Exploring a minibinder's interface with TraB

TraB is a conjugal transfer protein from Streptomyces, and the sequence used here may be just one domain of it. The site is a long helical surface, lined with leucines, alanines and methionines and dotted with charged residues. The binder is a 90-residue miniprotein with three helices.

Target sequence: MDAQHETEVTLDDTLDVLEELTAQSFKAHETCNKLAAKARDLRYELDDLAADLRSTHNVIGRLTGAAMAKLAESMELLARKADEMATKSLTAAELSESAENAMFDAYRPLQQATEDAGLAVPAARVHNEN

Starting binder: MIKKISKKYEKRFAKKIIKLVPKYLVKFVFDDDMRDKVESVLDMYERMYIRSGKPSKRERKLIKEIREFIDEIREFEKEKEKIVKILKKI

Predicted complex (target, then binder):
């Protein structure tokens, strides 16, 4: 079993997986940023609604206002979690992209050197004739 | 020979980097507790609404938006599952 053949098959499979991982991790980064922004938009609207409901002078307004304030707090907690996940998704995407590039750089010159060796016999002969 | 040794080290470096990716992605989860808390508050509000009459247009819109946001979180969990499946191939 020739080691270069196994390396090329394994490397191509690994590059495909890394490319998919990079793309999915960048997409997750974008999704987390959108989730954080939406959670904060909801938090602000909930805070405004809670204040309006609490300004009523009845028990229902005060109870529903308290519930809205708890939802607003929950939205901010979700936004902070989404920010954390956005950062981690970006780091993962960048690490996967770096691994992809390093493996590609190792692979491409090996392929080119094999092709050049097939054509290089005349060029080497020209140099040696001196 | 020197060229192959250098490329072997680059491949080993790439494999080290790949091992770091799961560390960052394992915490790639909204806690079930946080989703459960939001749904519980929504359920409590809806029970109070049934007893007190119709919510305003503003309240209905905002509750709809919160439920849609929870669905967006569920769709994101599917994205995480795709990443986990990709990581199993490595």
């Amino acid at each position: 079993m020739d080691a270069q053949h196994e390396t090329e098959v394994t490397l191509d499979d690994t590059l495909d997986v890394l490319e998919e991982l990079t793309a999915q991790s960048f997409k997750a980064h974008e999704t987390c940023n959108k989730l954080a922004a939406k959670a904060r938009d909801l938090r602000y609207e909930l805070d405004d609604l809670a204040a309006d409901l609490r300004s009523t002078h009845n028990v229902i307004g005060r109870l529903t206002g308290a519930a809205m304030a708890k939802l607003a707090e929950s939205m901010e907690l979700l936004a902070r979690k989404a920010d954390e996940m956005a950062t981690k998704s970006l780091t993962a995407a960048e690490l996967s992209e770096s691994a992809e590039n390093a493996m590609f750089d190792a692979y491409r010159p090996l392929q080119q050197a094999t092709e050049d060796a097939g054509l290089a016999v005349p060029a080497a002969r020209v140099h040696n004739e001196n | 020979m020197i060229k192959k040794i250098s490329k072997k080290y680059e491949k080993r470096f790439a494999k080290k980097i790949i091992k770091l990716v799961p560390k960052y992605l394992v915490k790639f989860v909204f806690d079930d507790d946080m989703r459960d808390k939001v749904e519980s508050v929504l359920d409590m509000y809806e029970r109070m609404y049934i007893r007190s009459g119709k919510p305003s247009k503003r309240e209905r819109k905002l509750i709809k938006e919160i439920r849609e946001f929870i669905d967006e979180i569920r769709e994101f969990e599917k994205e995480k599952e795709k990443i986990v499946k990709i990581l199993k191939k490595i």

Every structure and outcome here is a computed view of the interface, not a laboratory result. Each variant makes one or more replacements in the binder and is compared with the current lead, which at first is the starting design.

The predicted change in binding for L25F is essentially none. Leu25, in the binder's first helix, rests on the target's Ala92, while the larger phenylalanine meets Met85 and Ser89 instead. This looks like an even trade of one contact patch for another, and the current lead keeps its leucine.

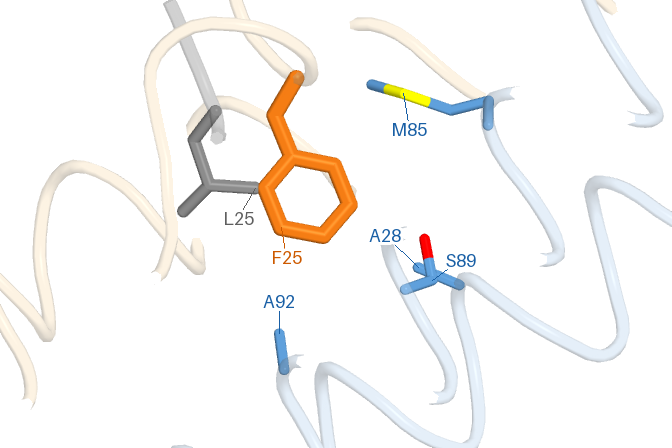
L25F near the target's Met85, Ser89 and Ala92, with the old side chain in gray, the new one in orange and target residues in blue. These views use one predicted model apiece and draw its polar contacts as dashes; the text follows the consensus of the predictions, so the two can differ.

Introduce K7E and you get no real shift in modelled binding. The binder's Lys7, early in the first helix, has no consistent partner, and glutamate there touches the target's Ala106. Reversing the charge seems to matter little at this edge of the interface, so the replacement is not kept.

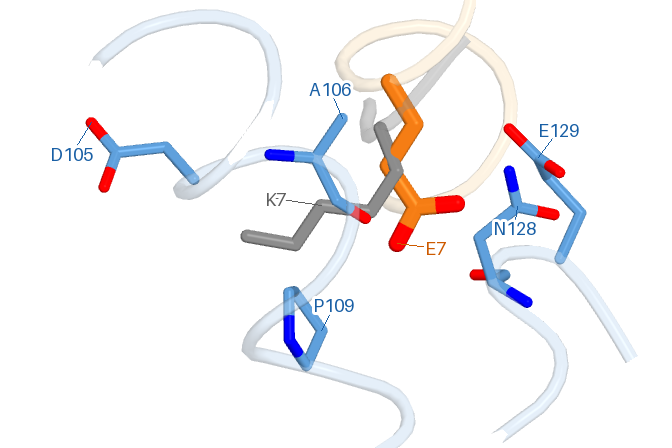
K7E with the target's Asp105, Ala106 and Pro109.

L62I leaves the predicted complex about as stable as before. Leu62, in the binder's third helix, lies against the target's Glu45 and Leu46. Isoleucine keeps both and adds Leu49. The two side chains are equally large and similarly greasy, and either appears to serve. The starting design remains the current lead.

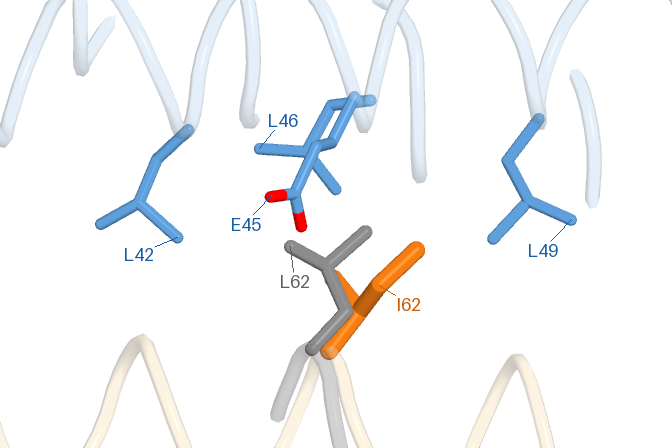
L62I with the target's Leu42, Glu45, Leu46 and Leu49.

For E10N, the computed change in binding is an increase. The binder's Glu10 only grazes the target's Ala106, whereas asparagine settles against Ala102. A shorter, uncharged side chain plausibly sits more easily beside these small nonpolar residues. Far along the interface, the binder's Glu59 also picks up the target's Leu53. This variant becomes the current lead.

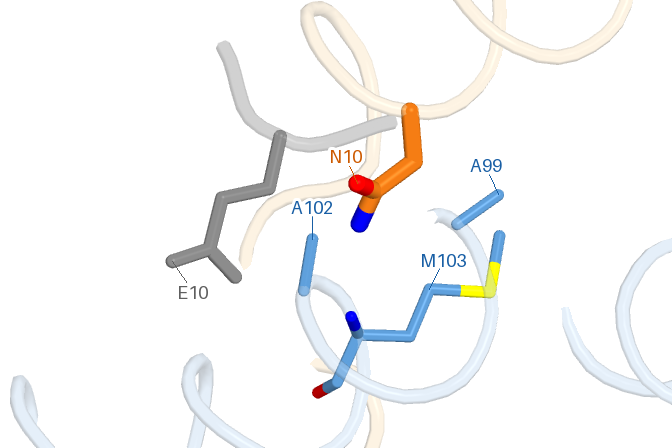
E10N with the target's Ala99, Ala102 and Met103.

Make I17N+Y24I+K88D and the result is an improvement in predicted binding. In the binder's first helix, Ile17 touches the target's Leu95, and asparagine keeps that contact while adding a hydrogen bond to the same residue's backbone. The binder's Tyr24 leans on the target's Lys88, and isoleucine reaches both that lysine and Thr91. The binder's own position 88, in the third helix, has no lasting contact as lysine or aspartate. The hydrogen bond and extra packing could both help, but no one replacement can take the credit. All three enter the current lead.

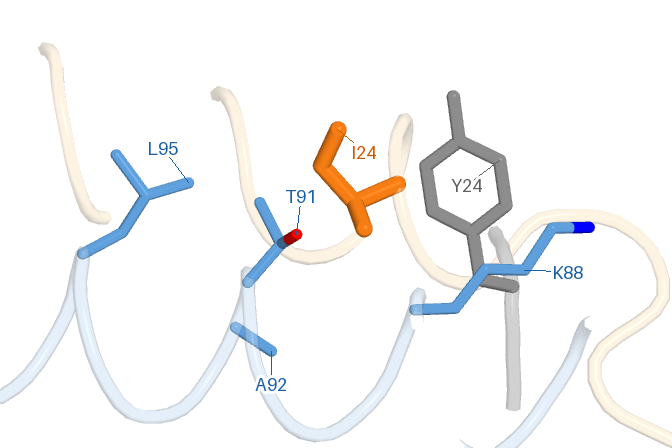
Y24I with the target's Lys88, Thr91, Ala92 and Leu95.

E65P+F76L+I83F sharply destabilizes the modelled complex. All three lie in the binder's third helix. Phe76 spans the target's Ala28, Thr31, Cys32, Leu35 and Met85, of which leucine retains only Thr31 and Met85. Proline at 65 removes a negative charge near the target's Glu45, but it only brushes Leu42, and prolines tend to disrupt helices. Phenylalanine at 83 extends isoleucine's contact with the target's Gln24 to Leu21 and Ser25. The lost ring and the proline are both reasonable suspects, and the set is discarded.

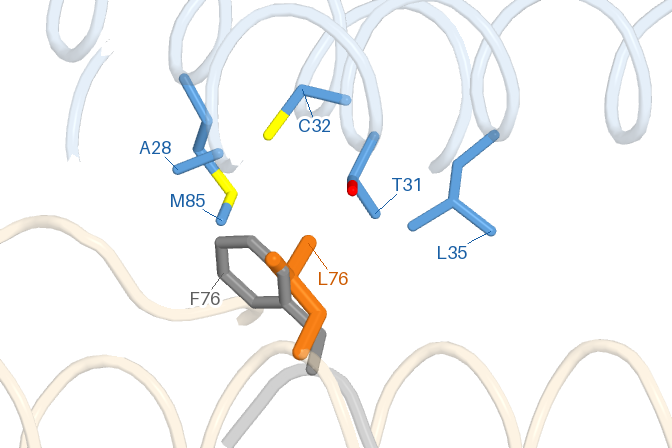
F76L with the target's Ala28, Thr31, Cys32, Leu35 and Met85.

The predicted effect of F69L on binding is a decrease. Phe69, in the middle of the binder's third helix, touches the target's Leu35, Lys38, Ala39, Leu42 and Met75. Leucine holds on to just Ala39 and Leu42. It is still hydrophobic, but probably too small to cover a patch this wide. Phenylalanine stays.

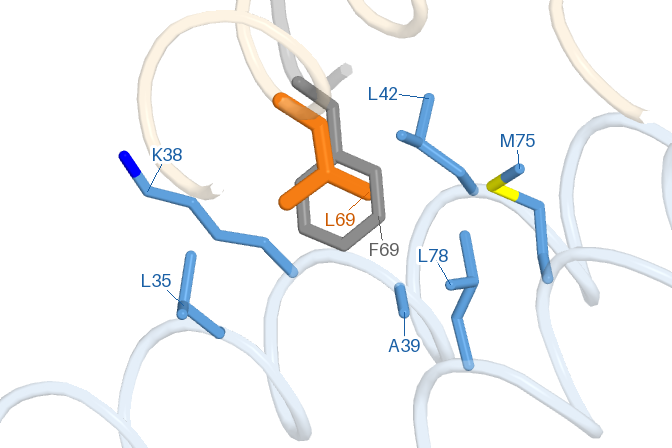
F69L with the target's Leu35, Lys38, Ala39, Leu42 and Met75.

With E79R comes a decline in computed binding. Glu79, further along the same binder helix, lies against the target's Lys27 and Thr31 and hydrogen bonds to the threonine. Arginine bonds to Gln24 instead and lies along Lys27 and Ala28. The new bond evidently does not make up the difference, perhaps because the lysine loses a negative neighbor and gains a positive one. The current lead is unchanged.

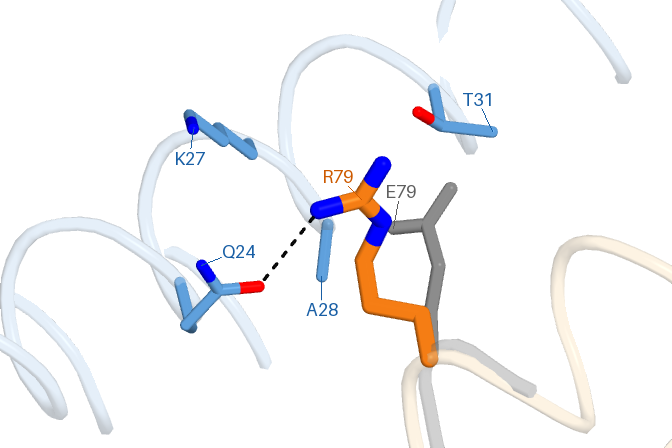
E79R with the target's Gln24, Lys27, Ala28 and Thr31.

A14S makes the predicted complex much less stable. The binder's Ala14 sits against the target's Ala99 and Met103, and serine has no stable contact at all. Its binder neighbors suffer too: Asn10 leaves the target's Ala102, Phe13 leaves Ser98, and Asn17 loses its hydrogen bond. Serine adds only a hydroxyl, but a polar group may be enough to unseat this stretch of helix from a nonpolar surface. Alanine is retained.

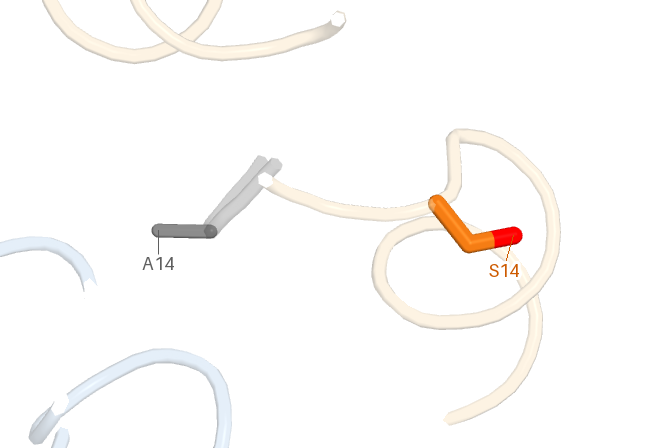
A14S, with no target residue near enough to be drawn.

The modelled change in binding for E59V is a decrease. Near the start of the binder's third helix, glutamate and valine both touch the target's Leu49, so the local contacts do not explain the result. Elsewhere, the binder's Phe30 and Val41 lose the target's Leu78 and Ala67, respectively. Valine's weaker preference for helices might contribute. The replacement is dropped.

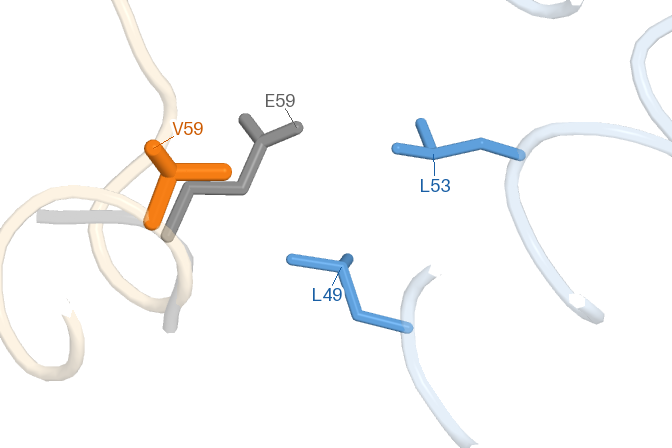
E59V with the target's Leu49 and Leu53.

Introduce N17D+I63L+K89A and predicted binding falls steeply. Aspartate at binder position 17 loses both the packing and the backbone hydrogen bond that asparagine makes with the target's Leu95. Unlike asparagine, its charged side chain cannot donate a hydrogen bond. In the binder's third helix, alanine at 89 gives up lysine's salt bridge to the target's Glu20 and its contact with Val17, while leucine at 63 loses isoleucine's faint touch on Met68. With contacts gone at both 17 and 89, the blame cannot be divided. None of the three is kept.

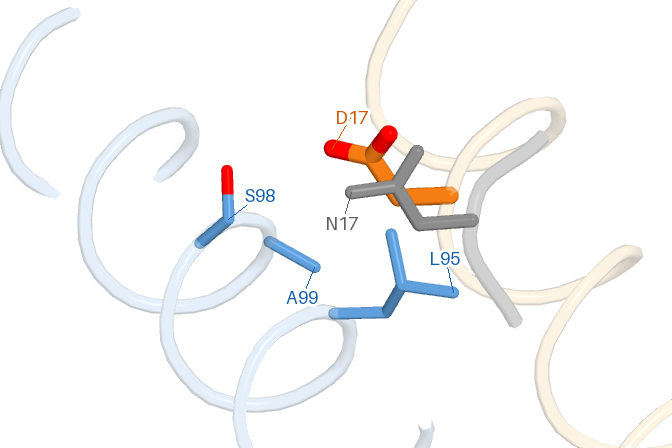
N17D with the target's Leu95, Ser98 and Ala99.

V26I+S52A+E79H destabilizes the computed complex. The binder's Val26, at the end of the first helix, has a backbone hydrogen bond with the target's Lys88 that disappears with isoleucine. Position 52, in the second helix, only skims the target's Ile60 as serine or alanine. Histidine at 79 behaves much as arginine does, leaving the target's Thr31, bonding to Gln24 and touching Lys27 and Ala28. That fits a preference for glutamate, though the companion replacements could share the cost. The current lead stands.

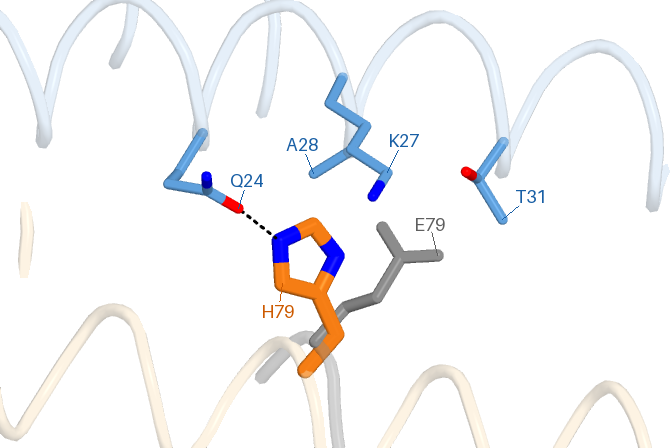
E79H with the target's Gln24, Lys27, Ala28 and Thr31.

For F13N, the expected change in binding is a decrease. The binder's Phe13 covers the target's Ser98 and Ala102, and asparagine holds neither. The binder's Asn17 also shifts its hydrogen bond from the target's Leu95 backbone to Ser98. A broad ring probably reaches these short side chains in a way that a small amide cannot, and Phe13 stays.

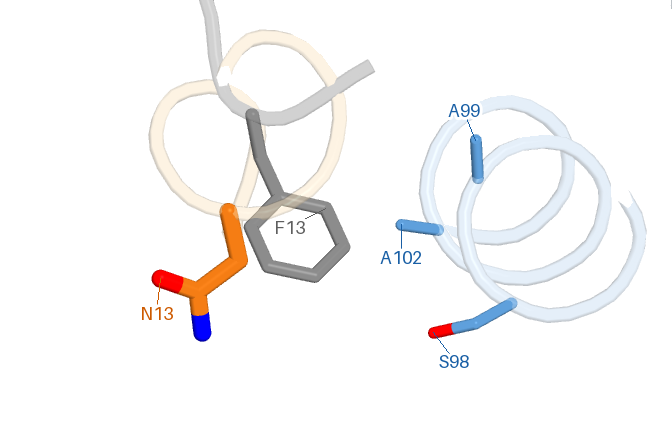
F13N with the target's Ser98, Ala99 and Ala102.

Put in I86V and you get a decline in predicted binding. Ile86, near the end of the binder's third helix, fits against the target's Glu20, Leu21 and Gln24. Valine, one carbon smaller, manages only a glancing contact with Val17, and the binder's Glu79 loses its hold on the target's Lys27 and Thr31. That carbon may help seat this end of the helix, so the current lead keeps isoleucine.

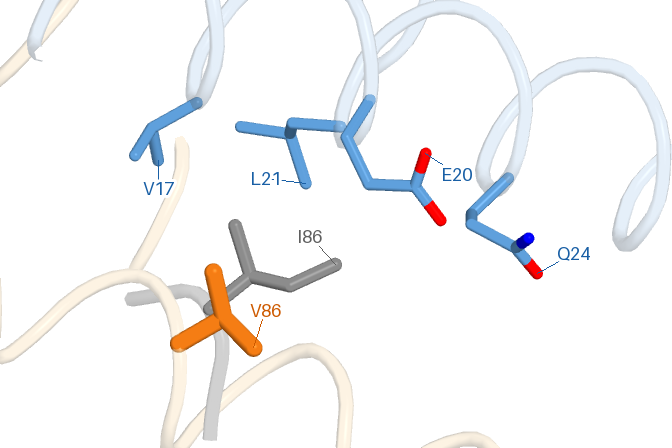
I86V with the target's Val17, Glu20, Leu21 and Gln24.

F28V stabilizes the modelled complex. Phe28, in the loop after the binder's first helix, touches the target's Ala28, Met85, Lys88 and Ser89, and valine keeps only Met85 and Lys88. Nearby, the binder's Val21 gains the target's Ser96 and the binder's Lys27 gains Lys88, although Ile24 and Glu79 give up packing against the target's Thr91 and Thr31, respectively. One reading is that less bulk in the loop lets the first helix settle more comfortably. This variant is now the current lead.

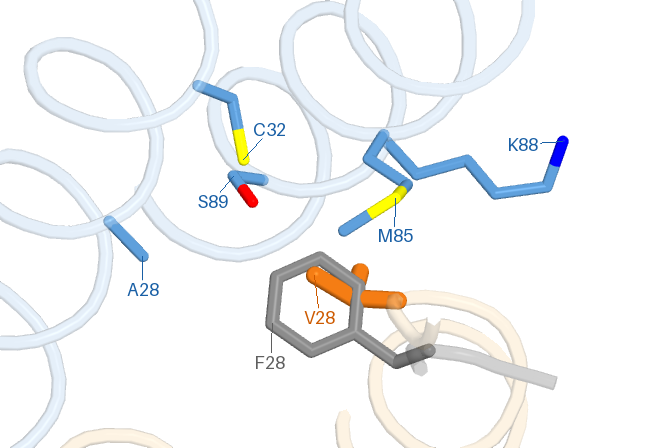
F28V with the target's Ala28, Met85, Lys88 and Ser89.

The predicted change in binding for A14E is a large decrease. Like serine, glutamate loses alanine's contacts with the target's Ala99 and Met103. The binder's Lys7, Asn10 and Val21 also come away from the target's Ala106, Ala102 and Ser96, respectively. Two quite different polar residues now give the same result, suggesting a snug, nonpolar spot. Alanine stays again.

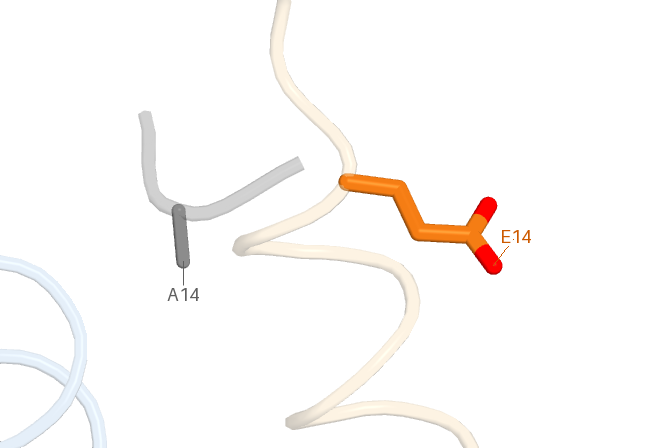
A14E, with no target residue within drawing range.

Introduce K27L and computed binding drops sharply. The binder's Lys27, closing the first helix, lies against the target's Lys88, which leucine hardly reaches. The binder's Asn17 loses its hydrogen bond, and its Val21 loses the target's Leu95 and Ser96. The first helix may have shifted, but the contacts do not reveal why, especially as the replacement separates two like charges. It is not adopted.

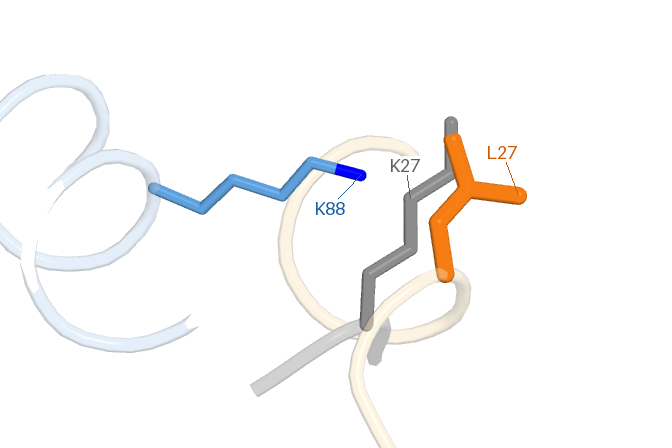
K27L with the target's Lys88.

The best design overall carries E10N+I17N+Y24I+F28V+K88D. It is predicted to bind far better than the starting design, and its interface is modelled with confidence.

Final binder: MIKKISKKYNKRFAKKNIKLVPKILVKVVFDDDMRDKVESVLDMYERMYIRSGKPSKRERKLIKEIREFIDEIREFEKEKEKIVKILDKI

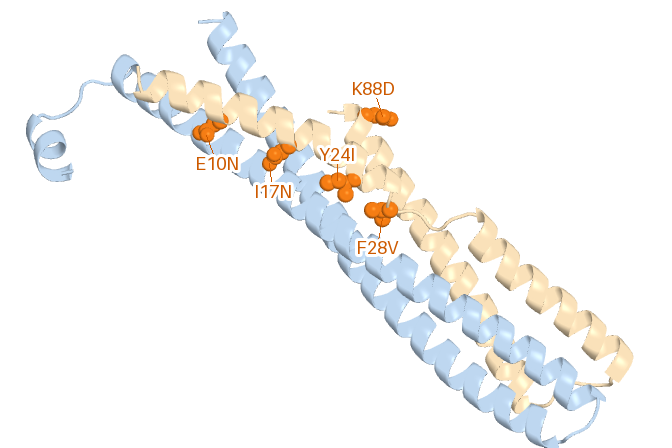
The whole final complex, with the target in pale blue, the binder in pale orange and side chains that differ from the start as orange spheres.

What the predictions favor for TraB is a long hydrophobic interface with side chains sized to each spot. In the binder's first helix, that means Ala14 against the target's Ala99 and Met103, a ring at 13 over Ser98 and Ala102, and asparagine rather than glutamate at 10. Binder Asn17, bonded to the target's Leu95 backbone, and Ile24 belong to a favored combination. Near the loop, lysine is preferred to leucine at binder position 27, and valine to phenylalanine at 28.

The binder's second helix, untested apart from position 52, lays Met34, Val38, Val41 and Tyr45 along the target from Thr64 to Lys81. In the third, the predictions favor Phe69, Ile86 and Glu59, with Glu79 ending up in a salt bridge to the target's Lys27. Binder Phe76 and Lys89 also look worth keeping, though they change only in combinations. Binder positions 7, 25 and 62 tolerate the alternatives tried. The models argue against polar residues at 14, smaller side chains at 13, 69 or 86, and a positive charge at 79.